Side-chain replacements in a minibinder against a PCRF domain-containing protein

The target was a PCRF domain-containing protein.

Target sequence: MVVTVDDIKAFEKLKLISQIAPVKERISSFERKHGCRLKAFEERLKQLPEDFERWDDFIEWKAYADSLKDLESRLKKIEDATDFRIAPG

Starting minibinder sequence: NMSPEERFKKKVVAYLHAKAKFELREKVENGEITPEEARRLAREILKELIEIAKKSSFKEIKDFLLQ

This is the structural model for those sequences.
């Protein structure tokens, strides 16, 4: 069986999509838990007494937010390369 | 048996190490460094982050994360 460049790109795209979904769900769970977006939570942390649970949540939430940004950037690069080959012109 | 502070510091190190690896991957994709250089730098950064976290207070780490 021969694996083509298009097959490799399709596998990479599916892998990224499968990684994005649970990351988005984890971010949503933090948003539901704290009733706000990450930036607002960060501002609240500046005003609240120190609590390791809140700071653990903050660092985990930041990690997932950064991971989502990276995964979406990588997915967009694959989609843009595909669109370029198919695009009119 | 890790204290709450030690657990937090471990999470901070992991977060910063992952962030550094994202940046190194961008440099490899841009041709600025090789994959081998990126792996070496990532290992050195992890060692440095562990040592910095050991020396840092909770307040210092908090201030760094909020910048």
């Amino acid at each position: 069986m021969v694996v083509t460049v298009d097959d490799i790109k399709a596998f990479e795209k599916l892998k990224l999509i499968s990684q994005i979904a649970p990351v988005k769900e984890r971010i949503s769970s933090f948003e539901r838990k704290h009733g706000c977006r990450l930036k607002a939570f960060e501002e609240r942390l500046k005003q609240l007494p120190e609590d390791f649970e809140r700071w653990d949540d903050f660092i985990e939430w930041k990690a997932y937010a950064d991971s989502l940004k990276d995964l979406e950037s990588r997915l967009k690069k694959i989609e843009d390369a595909t669109d370029f080959r198919i695009a009119p012109g | 048996n890790m204290s709450p502070e030690e657990r937090f510091k471990k999470k901070v190190v992991a977060y910063l190490h992952a962030k550094a690896k994202f940046e190194l991957r961008e440099k490899v994709e841009n041709g600025e460094i090789t994959p081998e250089e990126a792996r070496r730098l990532a290992r050195e950064i992890l060692k440095e982050l562990i040592e910095i976290a050991k020396k840092s207070s909770f307040k210092e780490i908090k201030d760094f994360l909020l910048q």

All structures and changes in binding described here were predicted by computer, and none was measured at the bench.

The starting design served as the initial template, the best design so far against which each candidate was compared. The first candidate had isoleucine in place of Val12, a residue in the binder's first helix that rested against the target's Ile59. It underperformed in silico and was set aside. Ile12 still met Ile59, but the binder's Lys11 no longer did, suggesting that even a small increase in bulk disturbed the neighbouring packing.

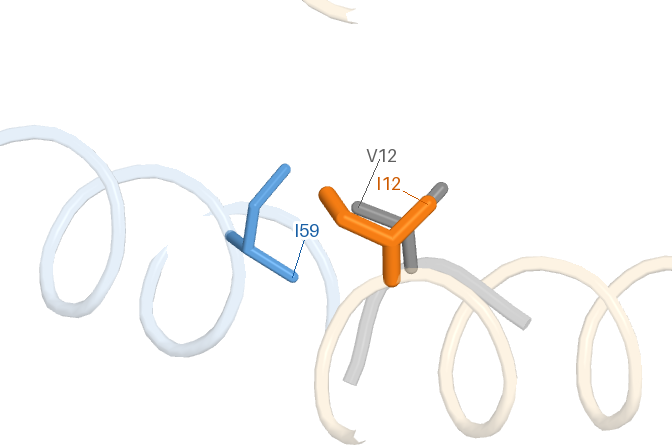
Isoleucine (orange) in place of the binder's Val12 (gray), with the target's Ile59 in blue. These views use one predicted model apiece and draw its polar contacts as dashes; the text goes by what most predictions agree on, which may be fewer bonds.

Leucine was next tried in place of Lys19, which formed a salt bridge from the first helix to the target's Asp66. Predicted binding was about the same, and the template kept its lysine. Leu19 lay against Asp66 without pairing charges, so the salt bridge was probably worth little more than simple contact.

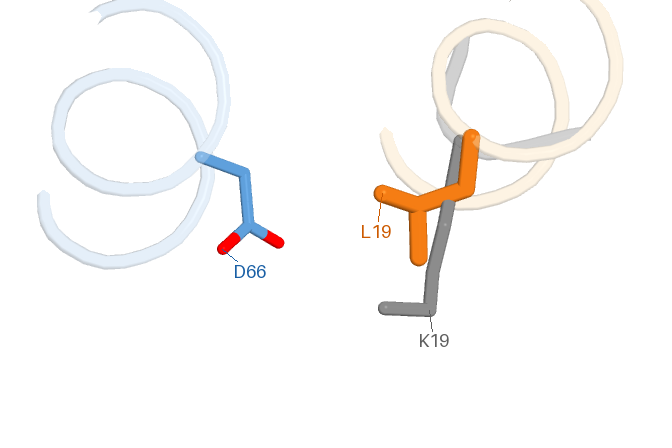
Leucine in place of the binder's Lys19, beside the target's Asp66.

In the binder's third helix, alanine went in place of Lys62, which paired with the target's Glu50 and leaned on its Trp55. The candidate performed on a par with the template in silico and was not adopted. Ala62 gave up the salt bridge but still touched Trp55, implying that the charge pair was dispensable.

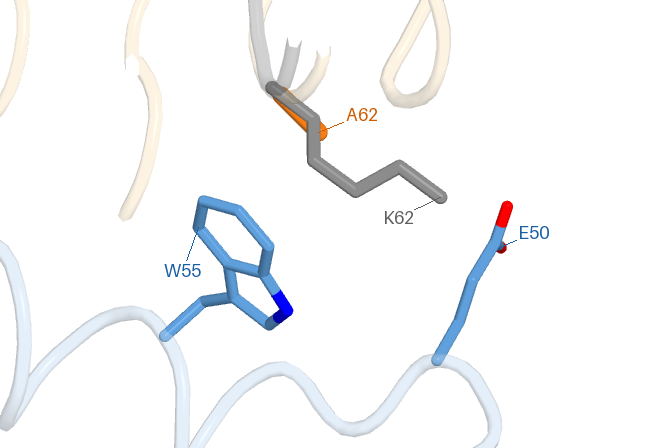
Alanine in place of the binder's Lys62, with the target's Glu50 and Trp55.

Another candidate carried isoleucine in place of Phe22, whose ring extended from the first helix to the target's Asp66 and Asp70. It was a better predicted binder and became the template. Ile22 touched only Asp70, and the binder's Glu29 lost its salt bridge to the target's Lys77. These losses did not explain the gain, although a compact aliphatic group may suit this acidic stretch better than an aromatic ring, whose electron-rich face is a poor partner for carboxylates.

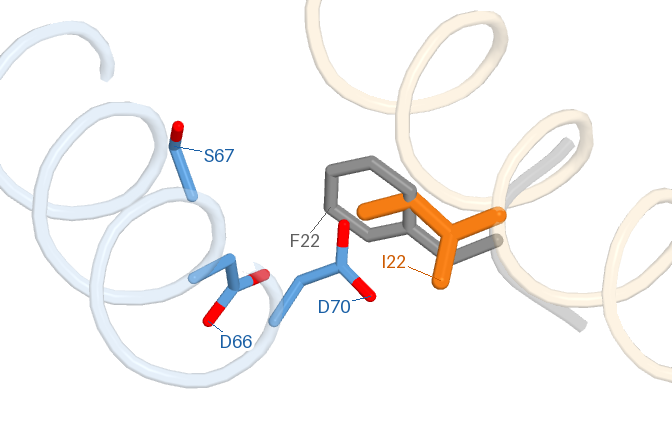
Isoleucine in place of the binder's Phe22, near the target's Asp66, Ser67 and Asp70.

With Ile22 carried forward, methionine was put in place of Val12, which contacted the target's Ile59. Predicted binding was weaker, so valine stayed. Met12 only grazed Ile59, and the salt bridge between the binder's Lys19 and the target's Asp66 disappeared. Like isoleucine, methionine seemed to fit poorly in a space suited to the smaller valine.

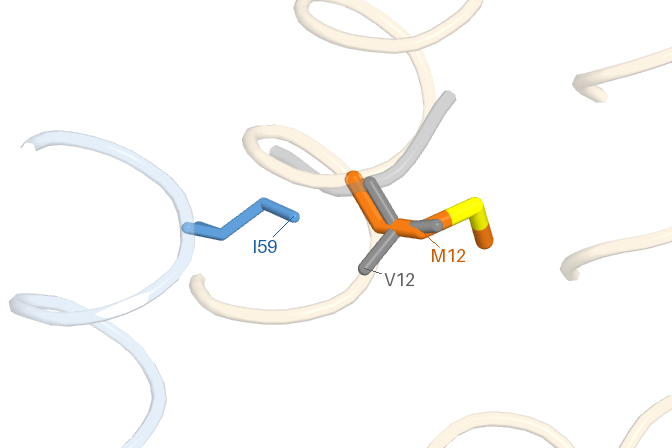
Methionine in place of the binder's Val12, next to the target's Ile59.

Lysine was then tested in place of Arg7, a first-helix residue that formed a salt bridge with the target's Asp56 in this template. The replacement made little difference to predicted binding and was dropped. Lys7 kept the positive charge but scarcely reached Asp56, which suggested that close pairing mattered little at this stage.

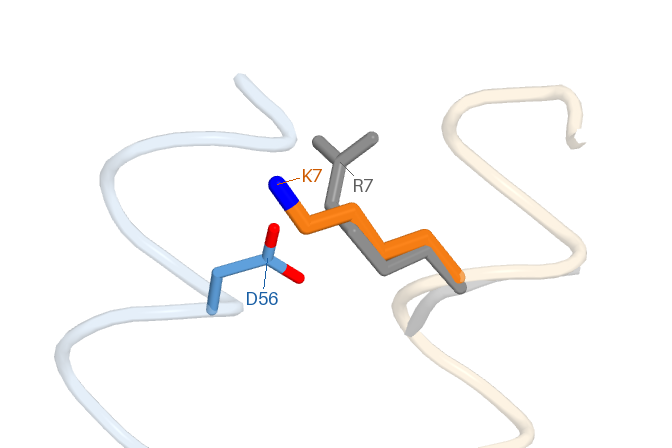
Lysine in place of the binder's Arg7, with the target's Asp56.

Toward the far end of the first helix, tyrosine went in place of Glu29, which had no consistent contact with the target in this template. The candidate was expected to bind about equally well, and glutamate was retained. Tyr29 settled against the target's Lys77, but this contact at the rim may have been too exposed to add much.

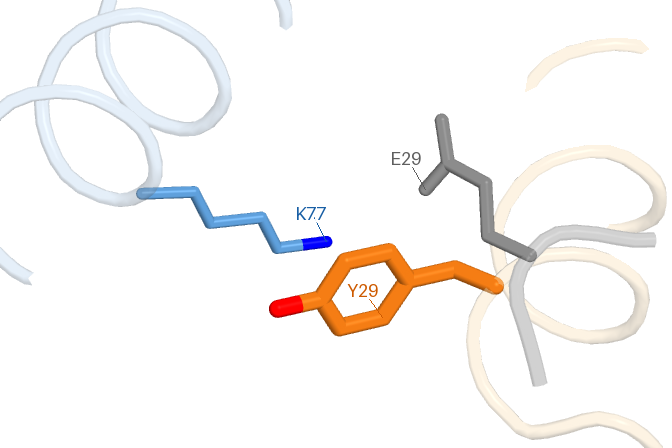
Tyrosine in place of the binder's Glu29, beside the target's Lys77.

The next candidate had phenylalanine in place of Lys62, the third-helix partner of the target's Glu50 and Trp55. This replacement was predicted to destabilize the complex and was discarded. Phe62 touched the target's Leu45 and Trp55, but the binder's Phe58 lost contact with Glu50, and its Leu65 and Leu66 came away from Trp55. Since alanine had removed the same salt bridge without penalty, the likelier cause was the rigid ring displacing its neighbours.

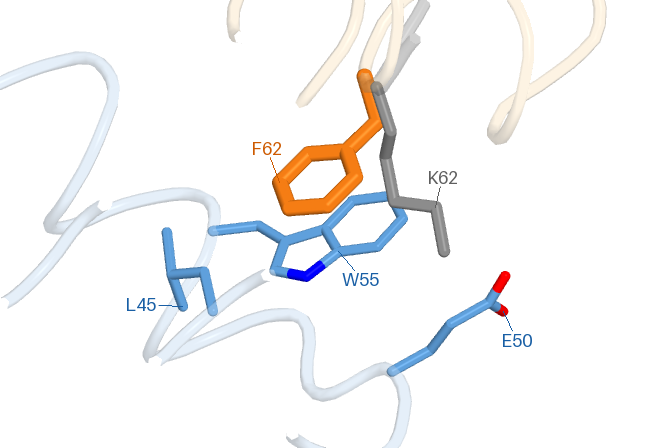
Phenylalanine in place of the binder's Lys62, among the target's Leu45, Glu50 and Trp55.

At the beginning of the first helix, tyrosine was tried in place of Pro4, which sat against the target's Phe52. The result was a poorer predicted binder, and proline remained. Tyr4 still touched Phe52, but the binder's Glu5 did not, and its Lys11 lost both packing against the target's Asp56 and a salt bridge to Glu60. The binder's Glu29 regained its pairing with the target's Lys77, apparently too little compensation for a large ring unsettling this end of the helix.

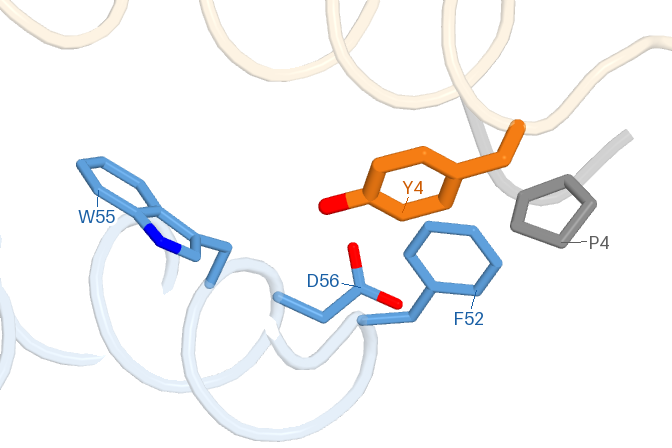
Tyrosine in place of the binder's Pro4, with the target's Phe52, Trp55 and Asp56.

Histidine was introduced in place of Leu66, a third-helix residue nestled among the target's Glu42, Lys46, Trp55 and Phe58. The candidate underperformed the template in silico and was not kept. His66 hydrogen-bonded to Glu42 and still met Lys46 and Trp55, but lost the target's Phe58. The binder's Leu65 also left Trp55, and its Lys19 stopped pairing with the target's Asp66. The hydrogen bond probably could not repay the lost hydrophobic packing.

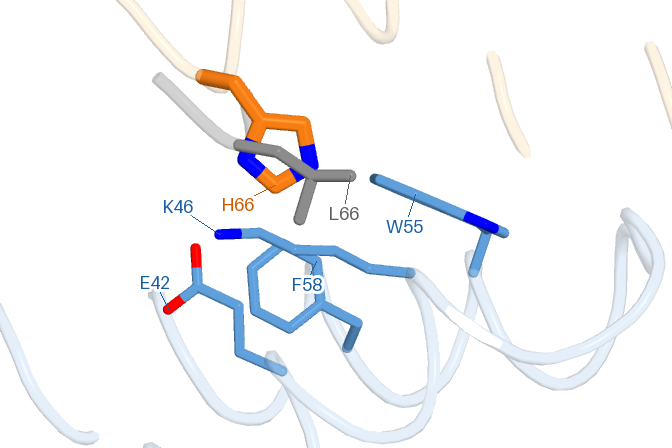
Histidine in place of the binder's Leu66, among the target's Glu42, Lys46, Trp55 and Phe58.

Arginine then went in place of Lys62, which bridged to the target's Glu50 and lay along Trp55. Predicted binding was essentially unchanged, and so the template stood. Arg62 reproduced those contacts, while the binder's Lys19 lost its salt bridge to the target's Asp66. Taken with the alanine and phenylalanine candidates, this suggested that the position accepted small or flexible side chains more readily than a ring.

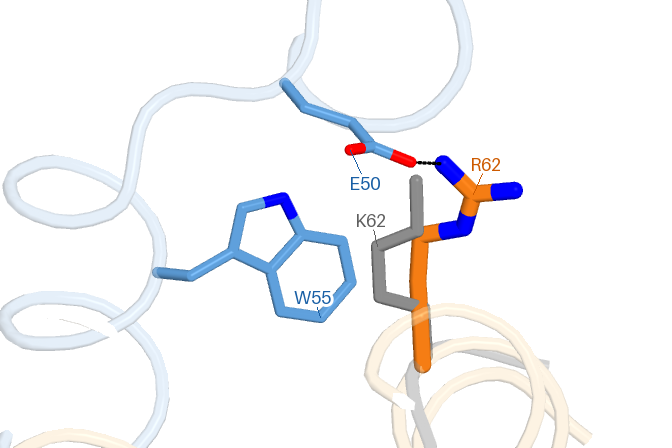
Arginine in place of the binder's Lys62, beside the target's Glu50 and Trp55.

Leucine was tested in place of Lys11, a first-helix residue that touched the target's Asp56 and Ile59 and formed salt bridges with Asp56 and Glu60. This candidate outperformed the template in silico and took over, carrying both Leu11 and Ile22. Leu11 fitted against Asp56, Ile59 and Glu60. The binder's Arg7 now lay against Asp56 and paired with Glu60, and its Glu29 again bridged to the target's Lys77. Leucine plausibly gave Ile59 better nonpolar cover while Arg7, a helical turn away, served the surrounding acids.

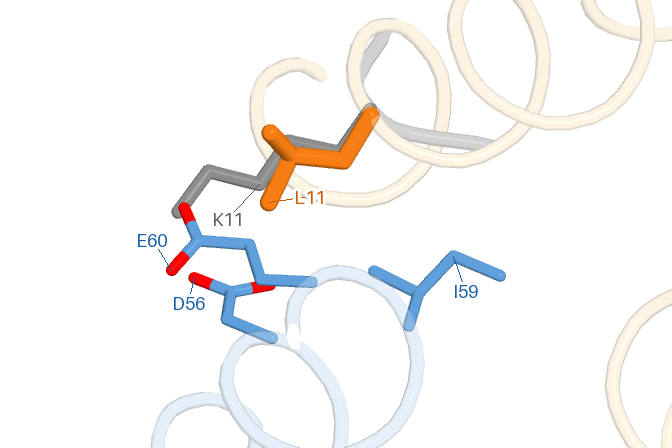
Leucine in place of the binder's Lys11, with the target's Asp56, Ile59 and Glu60.

On that template, tryptophan was put in place of Arg25, a first-helix residue that paired with the target's Asp70 and touched its like-charged Arg74. The candidate was expected to be a weaker binder, so arginine stayed. Trp25 found no lasting contact with the target. Any relief from repulsion was presumably outweighed by losing the salt bridge and the packing.

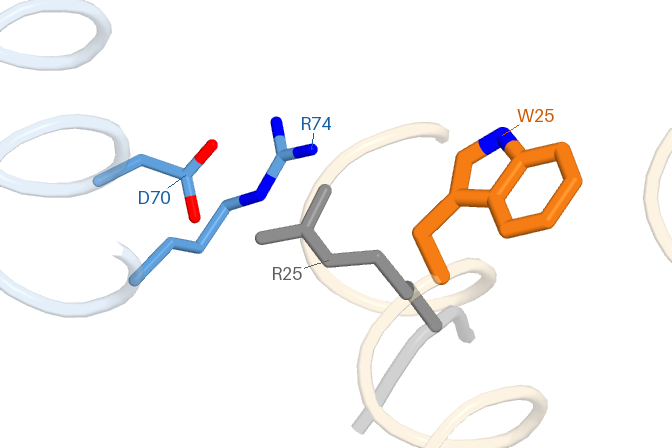
Tryptophan in place of the binder's Arg25, with the target's Asp70 and Arg74.

Glutamine went in place of Glu5, which lay against the target's Phe52 from early in the first helix. The two designs were comparable predicted binders, and the replacement was not taken forward. Gln5 preserved the contact, although the binder's Arg7 lost its salt bridge to the target's Glu60. Packing against Phe52 apparently did not require a negative charge.

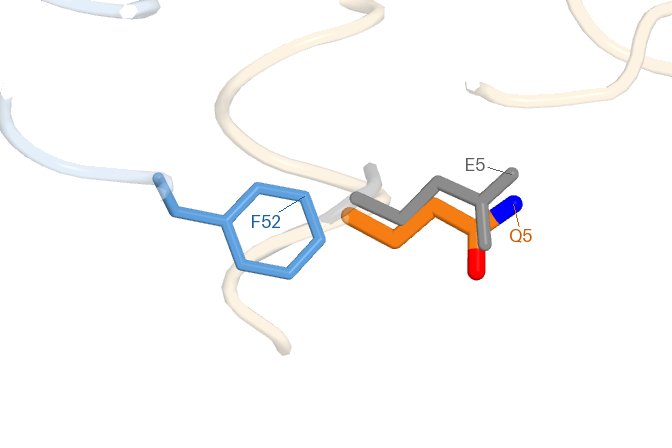
Glutamine in place of the binder's Glu5, next to the target's Phe52.

Glutamine was also tried in place of Val12, the binder's contact with the target's Ile59. Predicted binding was far weaker, and the candidate was rejected. The binder could not be placed reliably on the target, leaving no contacts to interpret. A side chain both larger and more polar than valine may have added the cost of burying an amide to the poor fit inferred for isoleucine and methionine.

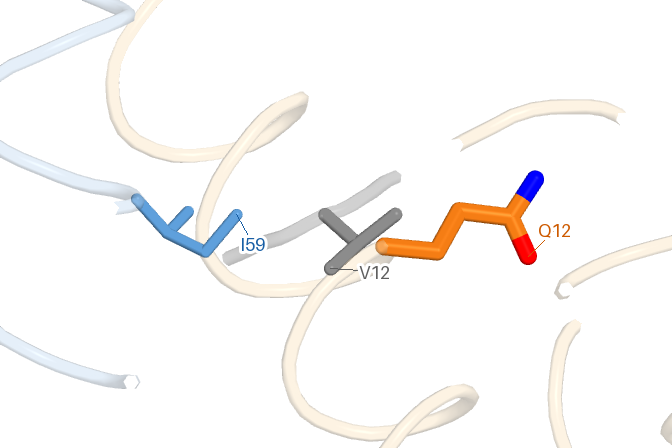
Glutamine in place of the binder's Val12, with the target's Ile59.

Leucine in place of Lys19 came up again, now in a template where the lysine only brushed the target's Asp66. The candidate roughly matched the template in silico, and lysine was retained. Leu19 rested against Asp66 as before, reinforcing the inference that charge at this position contributed little.

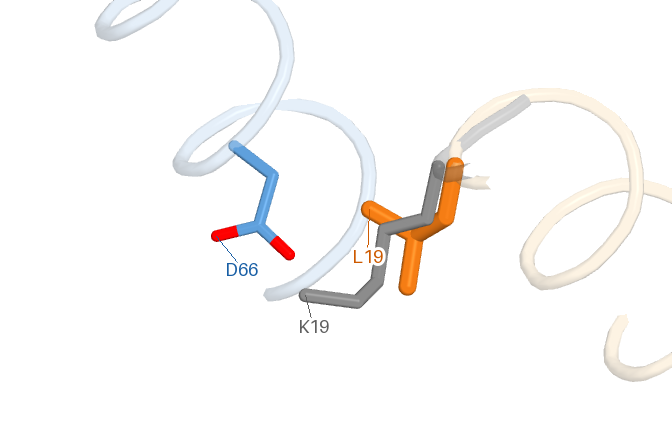
Leucine in place of the binder's Lys19, shown with the target's Asp66.

Methionine was introduced in place of Ala18, a first-helix residue with no persistent contact with the target. The replacement was predicted to stabilize the complex and was kept. Met18 reached the target's Ala63. Its long, flexible side chain probably filled space over that small residue which alanine could not span.

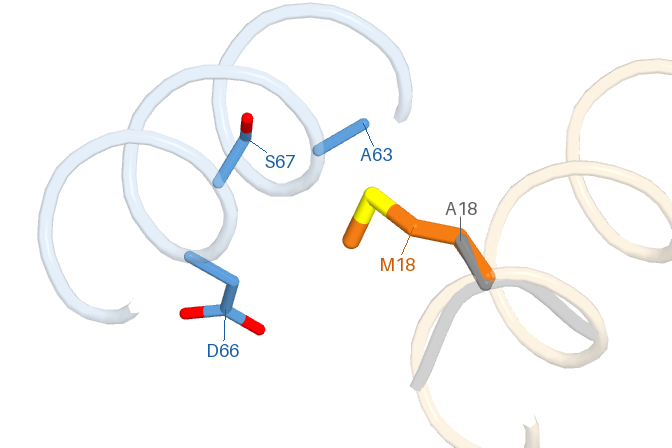
Methionine in place of the binder's Ala18, near the target's Ala63, Asp66 and Ser67.

The best design overall combined Leu11, Met18 and Ile22. It was a far better predicted binder than the starting design, and its interface was modelled with confidence.

Final minibinder sequence: NMSPEERFKKLVVAYLHMKAKIELREKVENGEITPEEARRLAREILKELIEIAKKSSFKEIKDFLLQ

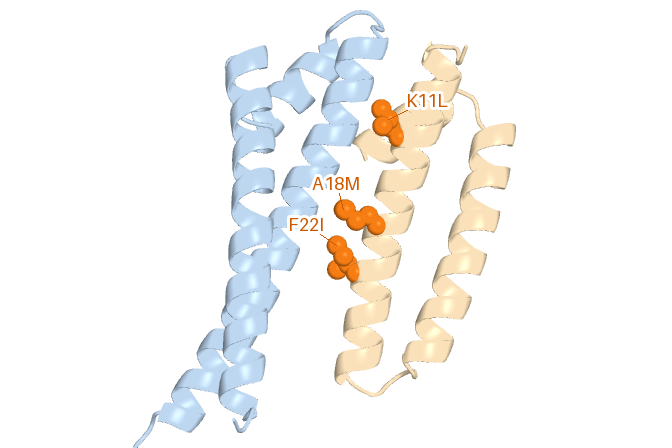
The whole final complex, with the target in pale blue, the binder in pale orange and its Leu11, Met18 and Ile22 side chains as orange spheres.

The predictions favoured closely fitted nonpolar side chains along this target's helical surface, despite its many acidic residues. In the binder's first helix, that meant leucine at 11 and a small valine at 12 against the target's Ile59, methionine at 18 reaching Ala63, and isoleucine at 22 beside Asp70. Proline at 4 suited the target's Phe52, and leucine at 66 suited the patch around its Trp55 and Phe58. The binder's Phe8, Phe58 and Leu65 also gathered around Trp55, and its Tyr15 covered Ile59 and hydrogen-bonded to the target's Asp66, though these were never varied.

Among the binder's charged residues, Arg25 appeared worth keeping opposite the target's Asp70, whereas positions 5, 19, 29 and 62 each tolerated an uncharged replacement. The predictions disfavoured larger and especially polar side chains at 12, histidine at 66, and bulky aromatic rings at 4, 25 and 62.